Side-chain swaps in a nanobody against a DUF952 domain-containing protein

Target, a DUF952 domain-containing protein from Halobacteria: MAYIAHILAPADWETFEQTEEYRPASLDEQGFVHCSKLGQIVVVADVAHAHRDEWVLLLLDESRLEAPVRYETNEDGGSSFPHVYGPLTLDAVVDSFDFERDQTGFRLPEGLLNYESVR

Starting nanobody (numbered sequentially, as is the target): EVQLLESGGGLVQAGDSLRLSCAASGRTSSIKLMGWFRQAPGKEREFVAAILMNGPKTYYADSVKGRFTISRDNAKNTVYLQMNSLKPEDTAIYYCAAITLKTYGDPDNYILTVYWGQGTQVTVSS

All structures and effects described here are computed predictions, and none has been checked by experiment.

1. The first step changed the binder's Leu52 to Arg and Tyr110 to Asn. Leu52, in CDR2, had rested against target Asp46. Tyr110, in CDR3, had packed against target His34, Ala48 and His49, with backbone hydrogen bonds to Gln30 and His34. The pair was predicted to destabilize the complex severely, and the starting design remained the incumbent. No reliable binding geometry emerged. Losing the large aromatic ring was a plausible cause, but Arg52 may have contributed.

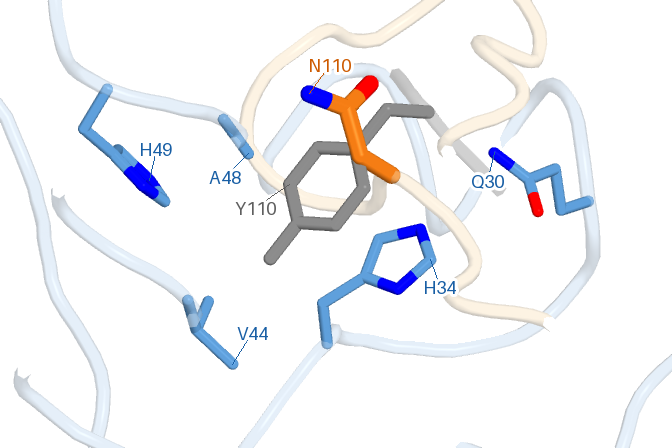
Tyr110 to Asn, overlaid on the earlier pose near target Gln30, His34, Ala48 and His49, with the old side chain gray, the new one orange and target residues blue. The close-ups each come from a single predicted structure, whose polar contacts are dashed; the text goes by what most predictions agree on, which may be fewer bonds.

2. Ile99, a CDR3 residue that only grazed target Val43 and Val47, became Thr. This swap was predicted to stabilize the complex and was carried forward. Thr99 merely brushed Val47, but further along the loop, Pro107 moved from target His51 to Trp55, and Asp108 gained a hydrogen bond to the backbone of target Ser26. The smaller side chain may have helped indirectly, by letting CDR3 settle differently.

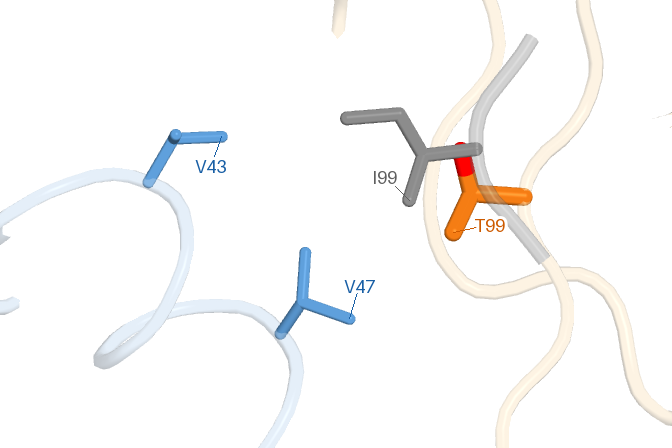
Ile99 to Thr, beside target Val43 and Val47.

3. Thr113 to Lys was combined with Val114 to Thr, at two CDR3 positions that lightly touched target Glu75. Predicted stability was essentially unchanged, so the incumbent stayed. Lys113 skimmed target Asn74 and Thr114 skimmed Glu75, suggesting that these side chains were peripheral.

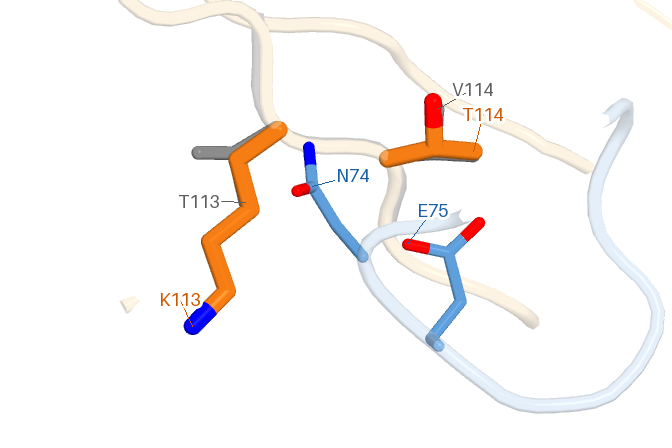
Thr113 to Lys and Val114 to Thr, near target Asn74 and Glu75.

4. Asn109 in CDR3, which lay against target Ala25, Ser26 and Glu29 and hydrogen-bonded to Gln30, was replaced by Phe. The swap was predicted to destabilize the complex and was dropped. The ring packed on Glu29 and Gln30 without hydrogen bonding, and binder Asp108 lost its bond to the Ser26 backbone. A bulky aromatic probably fitted this largely polar patch poorly.

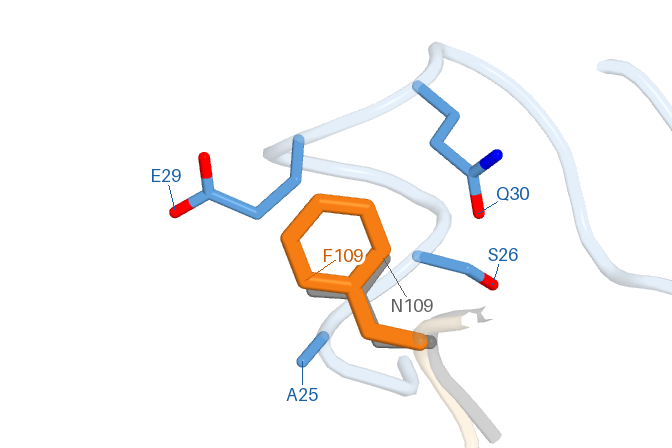
Asn109 to Phe, with target Ala25, Ser26, Glu29 and Gln30.

5. This step paired Tyr59 to Arg with Thr113 to Val. Tyr59, in CDR2, had packed on target Val43 and Asp46 and hydrogen-bonded to the latter, while Thr113 had grazed Glu75. Together the swaps were predicted to destabilize the complex, and neither was kept. Neither new residue held a steady contact, binder Leu33 left Val43, and binder Asp108 came near the like-charged target Asp12. Arginine's charge apparently could not replace a ring that offered both packing and a hydroxyl, although that swap was not isolated.

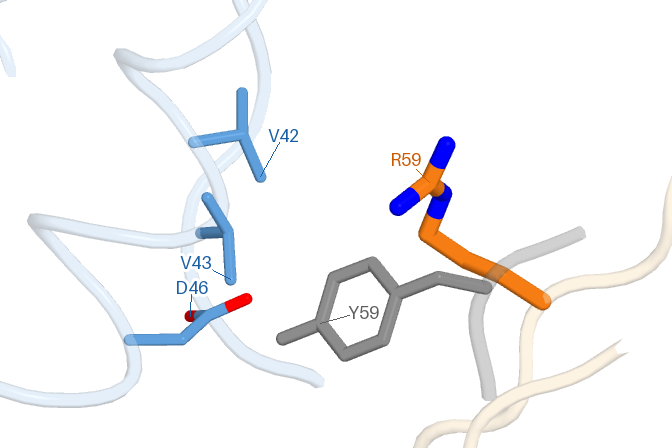
Tyr59 to Arg, with target Val42, Val43 and Asp46.

6. Two CDR3 swaps came next, Tyr104 to Phe and Pro107 to Arg. Tyr104 had no lasting contact, whereas Pro107 sat against target Trp55. The prediction was a destabilized complex, and the incumbent was retained. Phe104 brushed target Gln30, Arg107 lay against His51, and binder Asp108 lost its packing on target Pro24 and its hydrogen bonds with Ser26. Proline's rigidity may have been holding this stretch of loop in place.

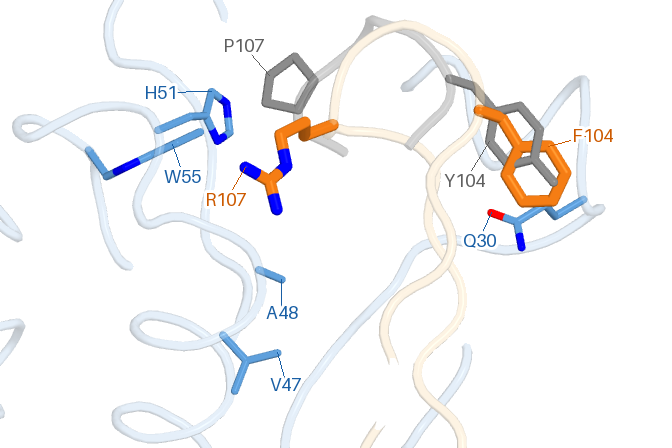
Pro107 to Arg and Tyr104 to Phe, with target Gln30, Val47, Ala48, His51 and Trp55.

7. Tyr110 to Phe was tried with Thr113 to Ser. The tyrosine had engaged target Gln30, His34, Ala48 and His49, and the threonine had only skimmed Glu75. This combination was predicted to destabilize the complex and was set aside. Phe110 still packed on Ala48 and His49, but lost the packing on His34 and its backbone hydrogen bond to Gln30. Ser113 made no steady contact, and binder residues 106 to 108 changed or lost partners. The missing hydroxyl may have altered how the ring and loop were seated, though Ser113 could have shared the responsibility.

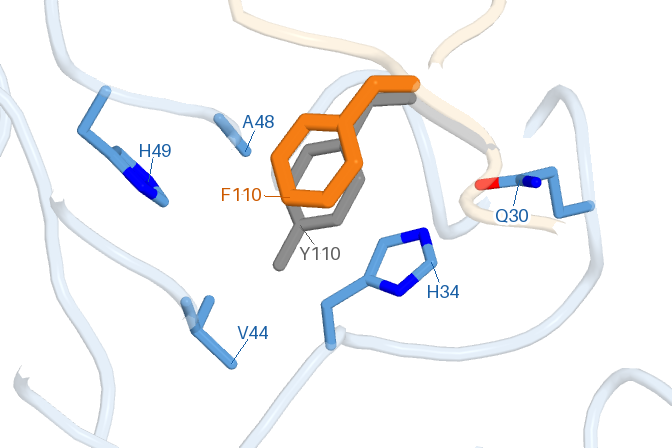
Tyr110 to Phe, among target Gln30, His34, Val44, Ala48 and His49.

8. Leu33 in CDR1, packed against target Val43 and Val47, became Met, while Pro107, against target Trp55, became Lys. The swaps were predicted to destabilize the complex strongly and were discarded. Met33 kept both valine contacts. Lys107 lay against target His51, and hydrogen bonds from binder Asp108 to Ser26 and from Asn109 to Gln30 disappeared. The resemblance to step 6 pointed to the loss of proline, without excluding a cost from the more flexible methionine.

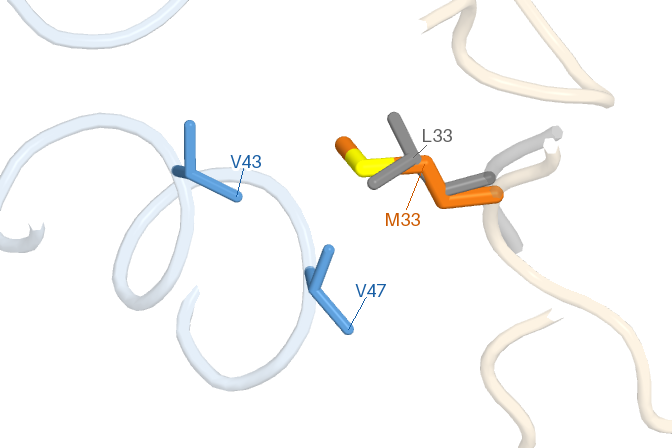
Leu33 to Met, against target Val43 and Val47.

9. Leu112 in CDR3, whose steady contact in the incumbent was a backbone hydrogen bond to target Asn74, was changed to Phe. The swap was predicted to destabilize the complex, leaving the incumbent in place. Phe112 kept that bond and added packing on target Val44, Val47 and Ala48, but binder Asp108 lost hydrogen bonds to the backbones of target Ala25 and Ser26. In this background, the extra hydrophobic contact may not have repaid the disturbance elsewhere in the loop.

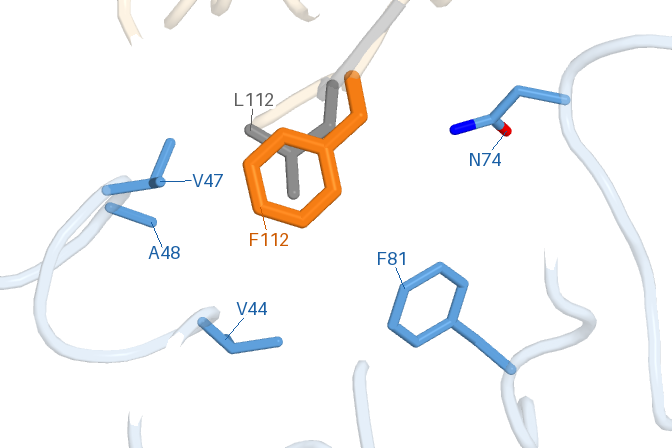
Leu112 to Phe, with target Val44, Val47, Ala48, Asn74 and Phe81.

10. Leu52 to Lys accompanied Asn109 to Ala. Leu52 had packed on target Asp46, and Asn109 had contacted Ala25, Ser26, Glu29 and Gln30. A large destabilization was predicted, and both swaps were dropped. As in step 1, the binder could not be placed with confidence. Both variants put a long cationic side chain at position 52, where it may have competed with binder Lys57 for Asp46, but each also carried a second swap.

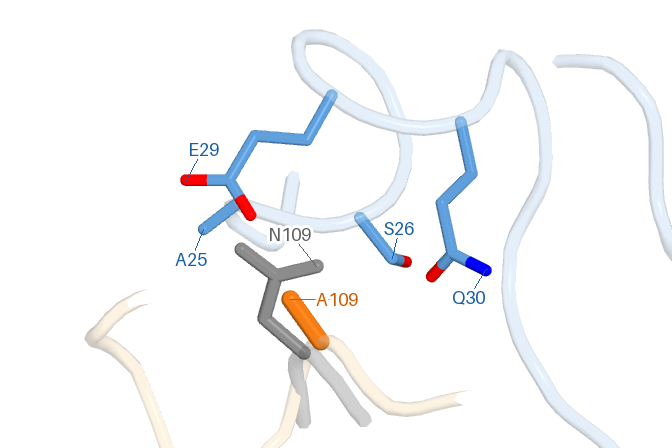
Asn109 to Ala, with target Ala25, Ser26, Glu29 and Gln30.

11. Gly55 to Ile, at a CDR2 position without steady contact, was combined with Leu112 to Phe, at the residue whose backbone bonded to target Asn74. The pair was predicted to stabilize the complex and became the incumbent. Ile55 packed on target Thr104, and Phe112 met Val44, Val47, Ala48 and now Phe81, although binder Asp108 again lost a bond to Ser26. Since Phe112 alone had been unfavorable, Ile55 made the difference, either through its own contact or perhaps by helping the ring sit better in this hydrophobic site.

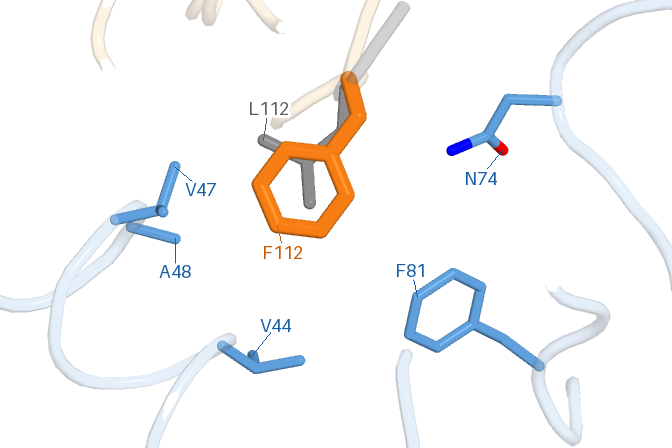
Leu112 to Phe, among target Val44, Val47, Ala48, Asn74 and Phe81.

12. Tyr59 became Pro and Val114 became Ile. The tyrosine had packed on target Val43 and hydrogen-bonded to Asp46, and the valine had grazed Glu75. These swaps were predicted to destabilize the complex greatly and were not retained. Pro59 made no steady contact, and binder Leu33 again left Val43. New packing of Ile114 on Glu75, and of Ile55 on target Asp46 and Gly105, did not compensate. The likeliest cause was loss of the tyrosine, possibly compounded by proline distorting the backbone.

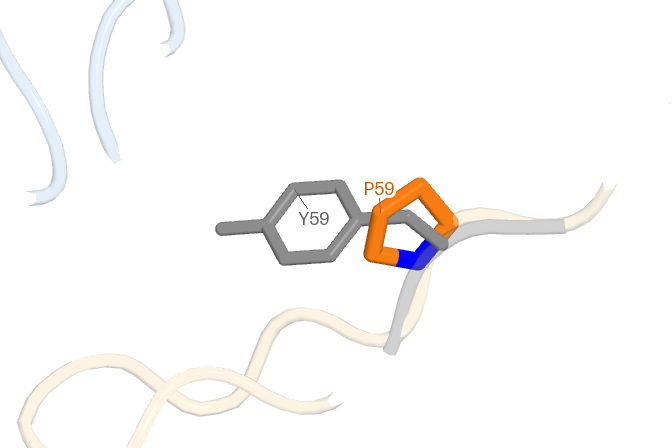
Tyr59 to Pro, with the old binder overlaid on the new pose and no target residue near enough to draw.

13. Lys57 to Arg was paired with Val114 to Pro. Lys57, in CDR2, had formed a salt bridge with target Asp46 and a hydrogen bond to the Phe106 backbone, while Val114 had brushed Glu75. The changes were predicted to destabilize the complex, so the incumbent stood. Arg57 preserved both interactions but approached the like-charged target Arg107. Pro114 packed on target Asn74, while binder Phe112 left Phe81 and framework Trp116 lost a hydrogen bond to the backbone of target Asp76. Charge repulsion or a constrained CDR3 backbone could each have been responsible.

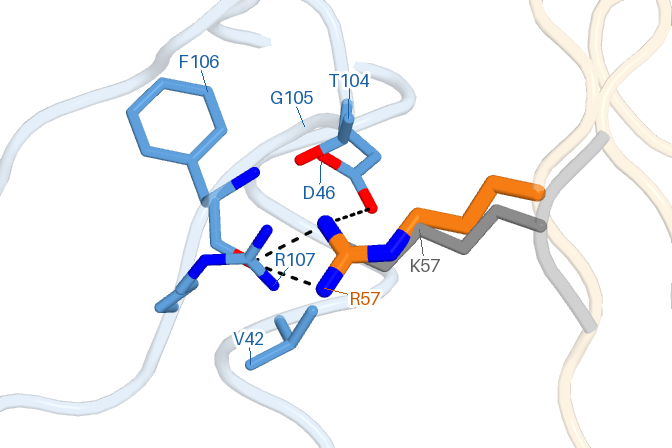
Lys57 to Arg, with target Asp46, Thr104, Gly105, Phe106 and Arg107.

14. Asn109, now packed on target Ser26 and Glu29 and hydrogen-bonded to Glu29, was changed to Leu. The swap was predicted to leave stability about the same and was not adopted. Leu109 packed on Ser26, Glu29 and Gln30, while binder Phe112 lost touch with target Phe81. The added packing may have roughly offset the losses, suggesting that a hydrogen bond here was dispensable.

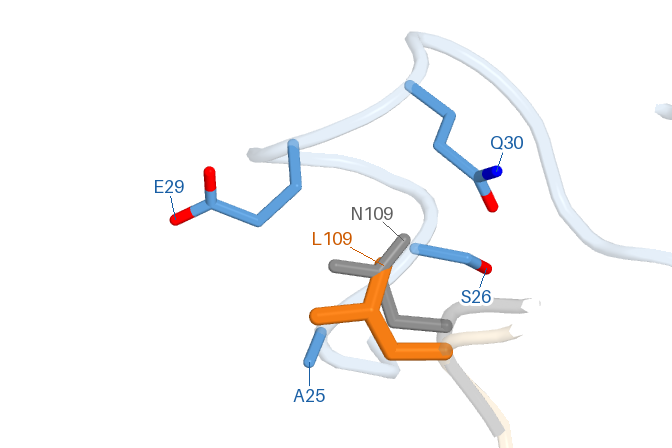
Asn109 to Leu, with target Ala25, Ser26, Glu29 and Gln30.

15. Lys57 to Phe came with Phe112 to Leu. Lys57 had bonded to target Asp46 and Phe106, and Phe112 had packed on Val44, Val47, Ala48 and Phe81. Severe destabilization was predicted, and the incumbent was kept. No dependable pose was found. Because earlier designs had tolerated Leu112, the lost salt bridge was the more probable cause, though the swaps were not separated.

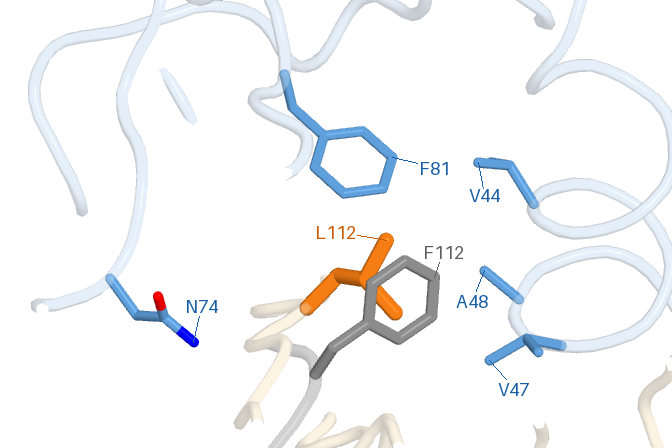
Phe112 to Leu, with target Val44, Val47, Ala48, Asn74 and Phe81.

16. Asn109 to Ser was combined with Thr113 to Lys. Asn109 had packed on target Ser26 and Glu29 and hydrogen-bonded to Glu29, and Thr113 had grazed Glu75. The swaps were predicted to stabilize the complex and were carried forward. Ser109 kept those contacts and added a hydrogen bond to the Ser26 backbone, while binder Tyr104 came to rest on target Gln30. Lys113 only skimmed target Asp76. The compact hydroxyl side chain probably suited this polar patch, but its contribution was not isolated.

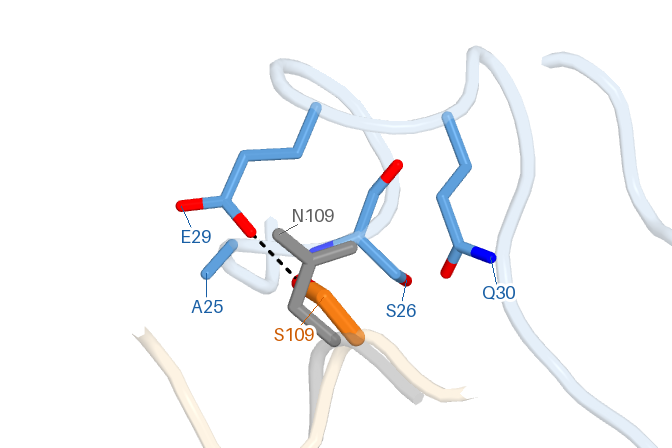
Asn109 to Ser, with target Ala25, Ser26, Glu29 and Gln30.

The best design was that of step 16, carrying Gly55 to Ile, Ile99 to Thr, Asn109 to Ser, Leu112 to Phe and Thr113 to Lys. Its interface was modelled with confidence, and its complex was predicted to be far more stable than the starting one.

Final nanobody: EVQLLESGGGLVQAGDSLRLSCAASGRTSSIKLMGWFRQAPGKEREFVAAILMNIPKTYYADSVKGRFTISRDNAKNTVYLQMNSLKPEDTAIYYCAATTLKTYGDPDSYIFKVYWGQGTQVTVSS

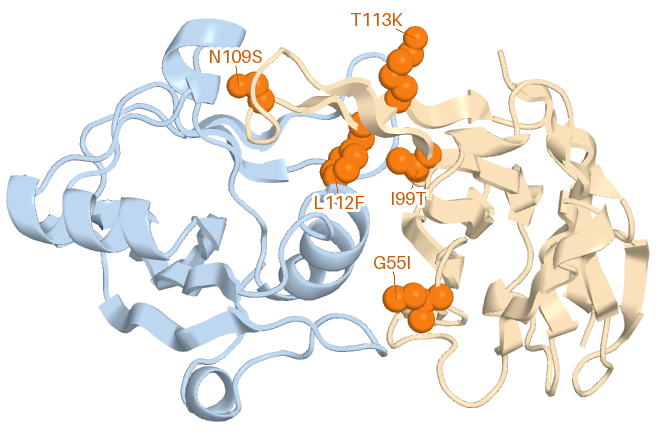
The whole final complex, with the target pale blue, the binder pale orange and side chains that differ from the start as orange spheres.

Overall, the predictions favored a binder that gripped the target helix bearing Val43 to Ala48. Its Asp46 was best served by a lysine salt bridge from binder position 57, a tyrosine hydrogen bond from 59 and leucine packing from 52. The helix's nonpolar residues suited Leu33, Leu101 and Phe112, the last favored only alongside Ile55. In CDR3, the preferred residues were the smaller Thr at 99, rigid Pro at 107, small polar Ser at 109 facing target Ser26 and Glu29, and Tyr at 110 against target His34 and His49. Side chains at binder positions 113 and 114 appeared to matter less.

The predictions disfavored an aromatic at binder position 109. They also disfavored variants with Lys or Arg at 52 or 107, or with Lys57, Tyr59 or Tyr110 replaced, although those swaps were always made in pairs.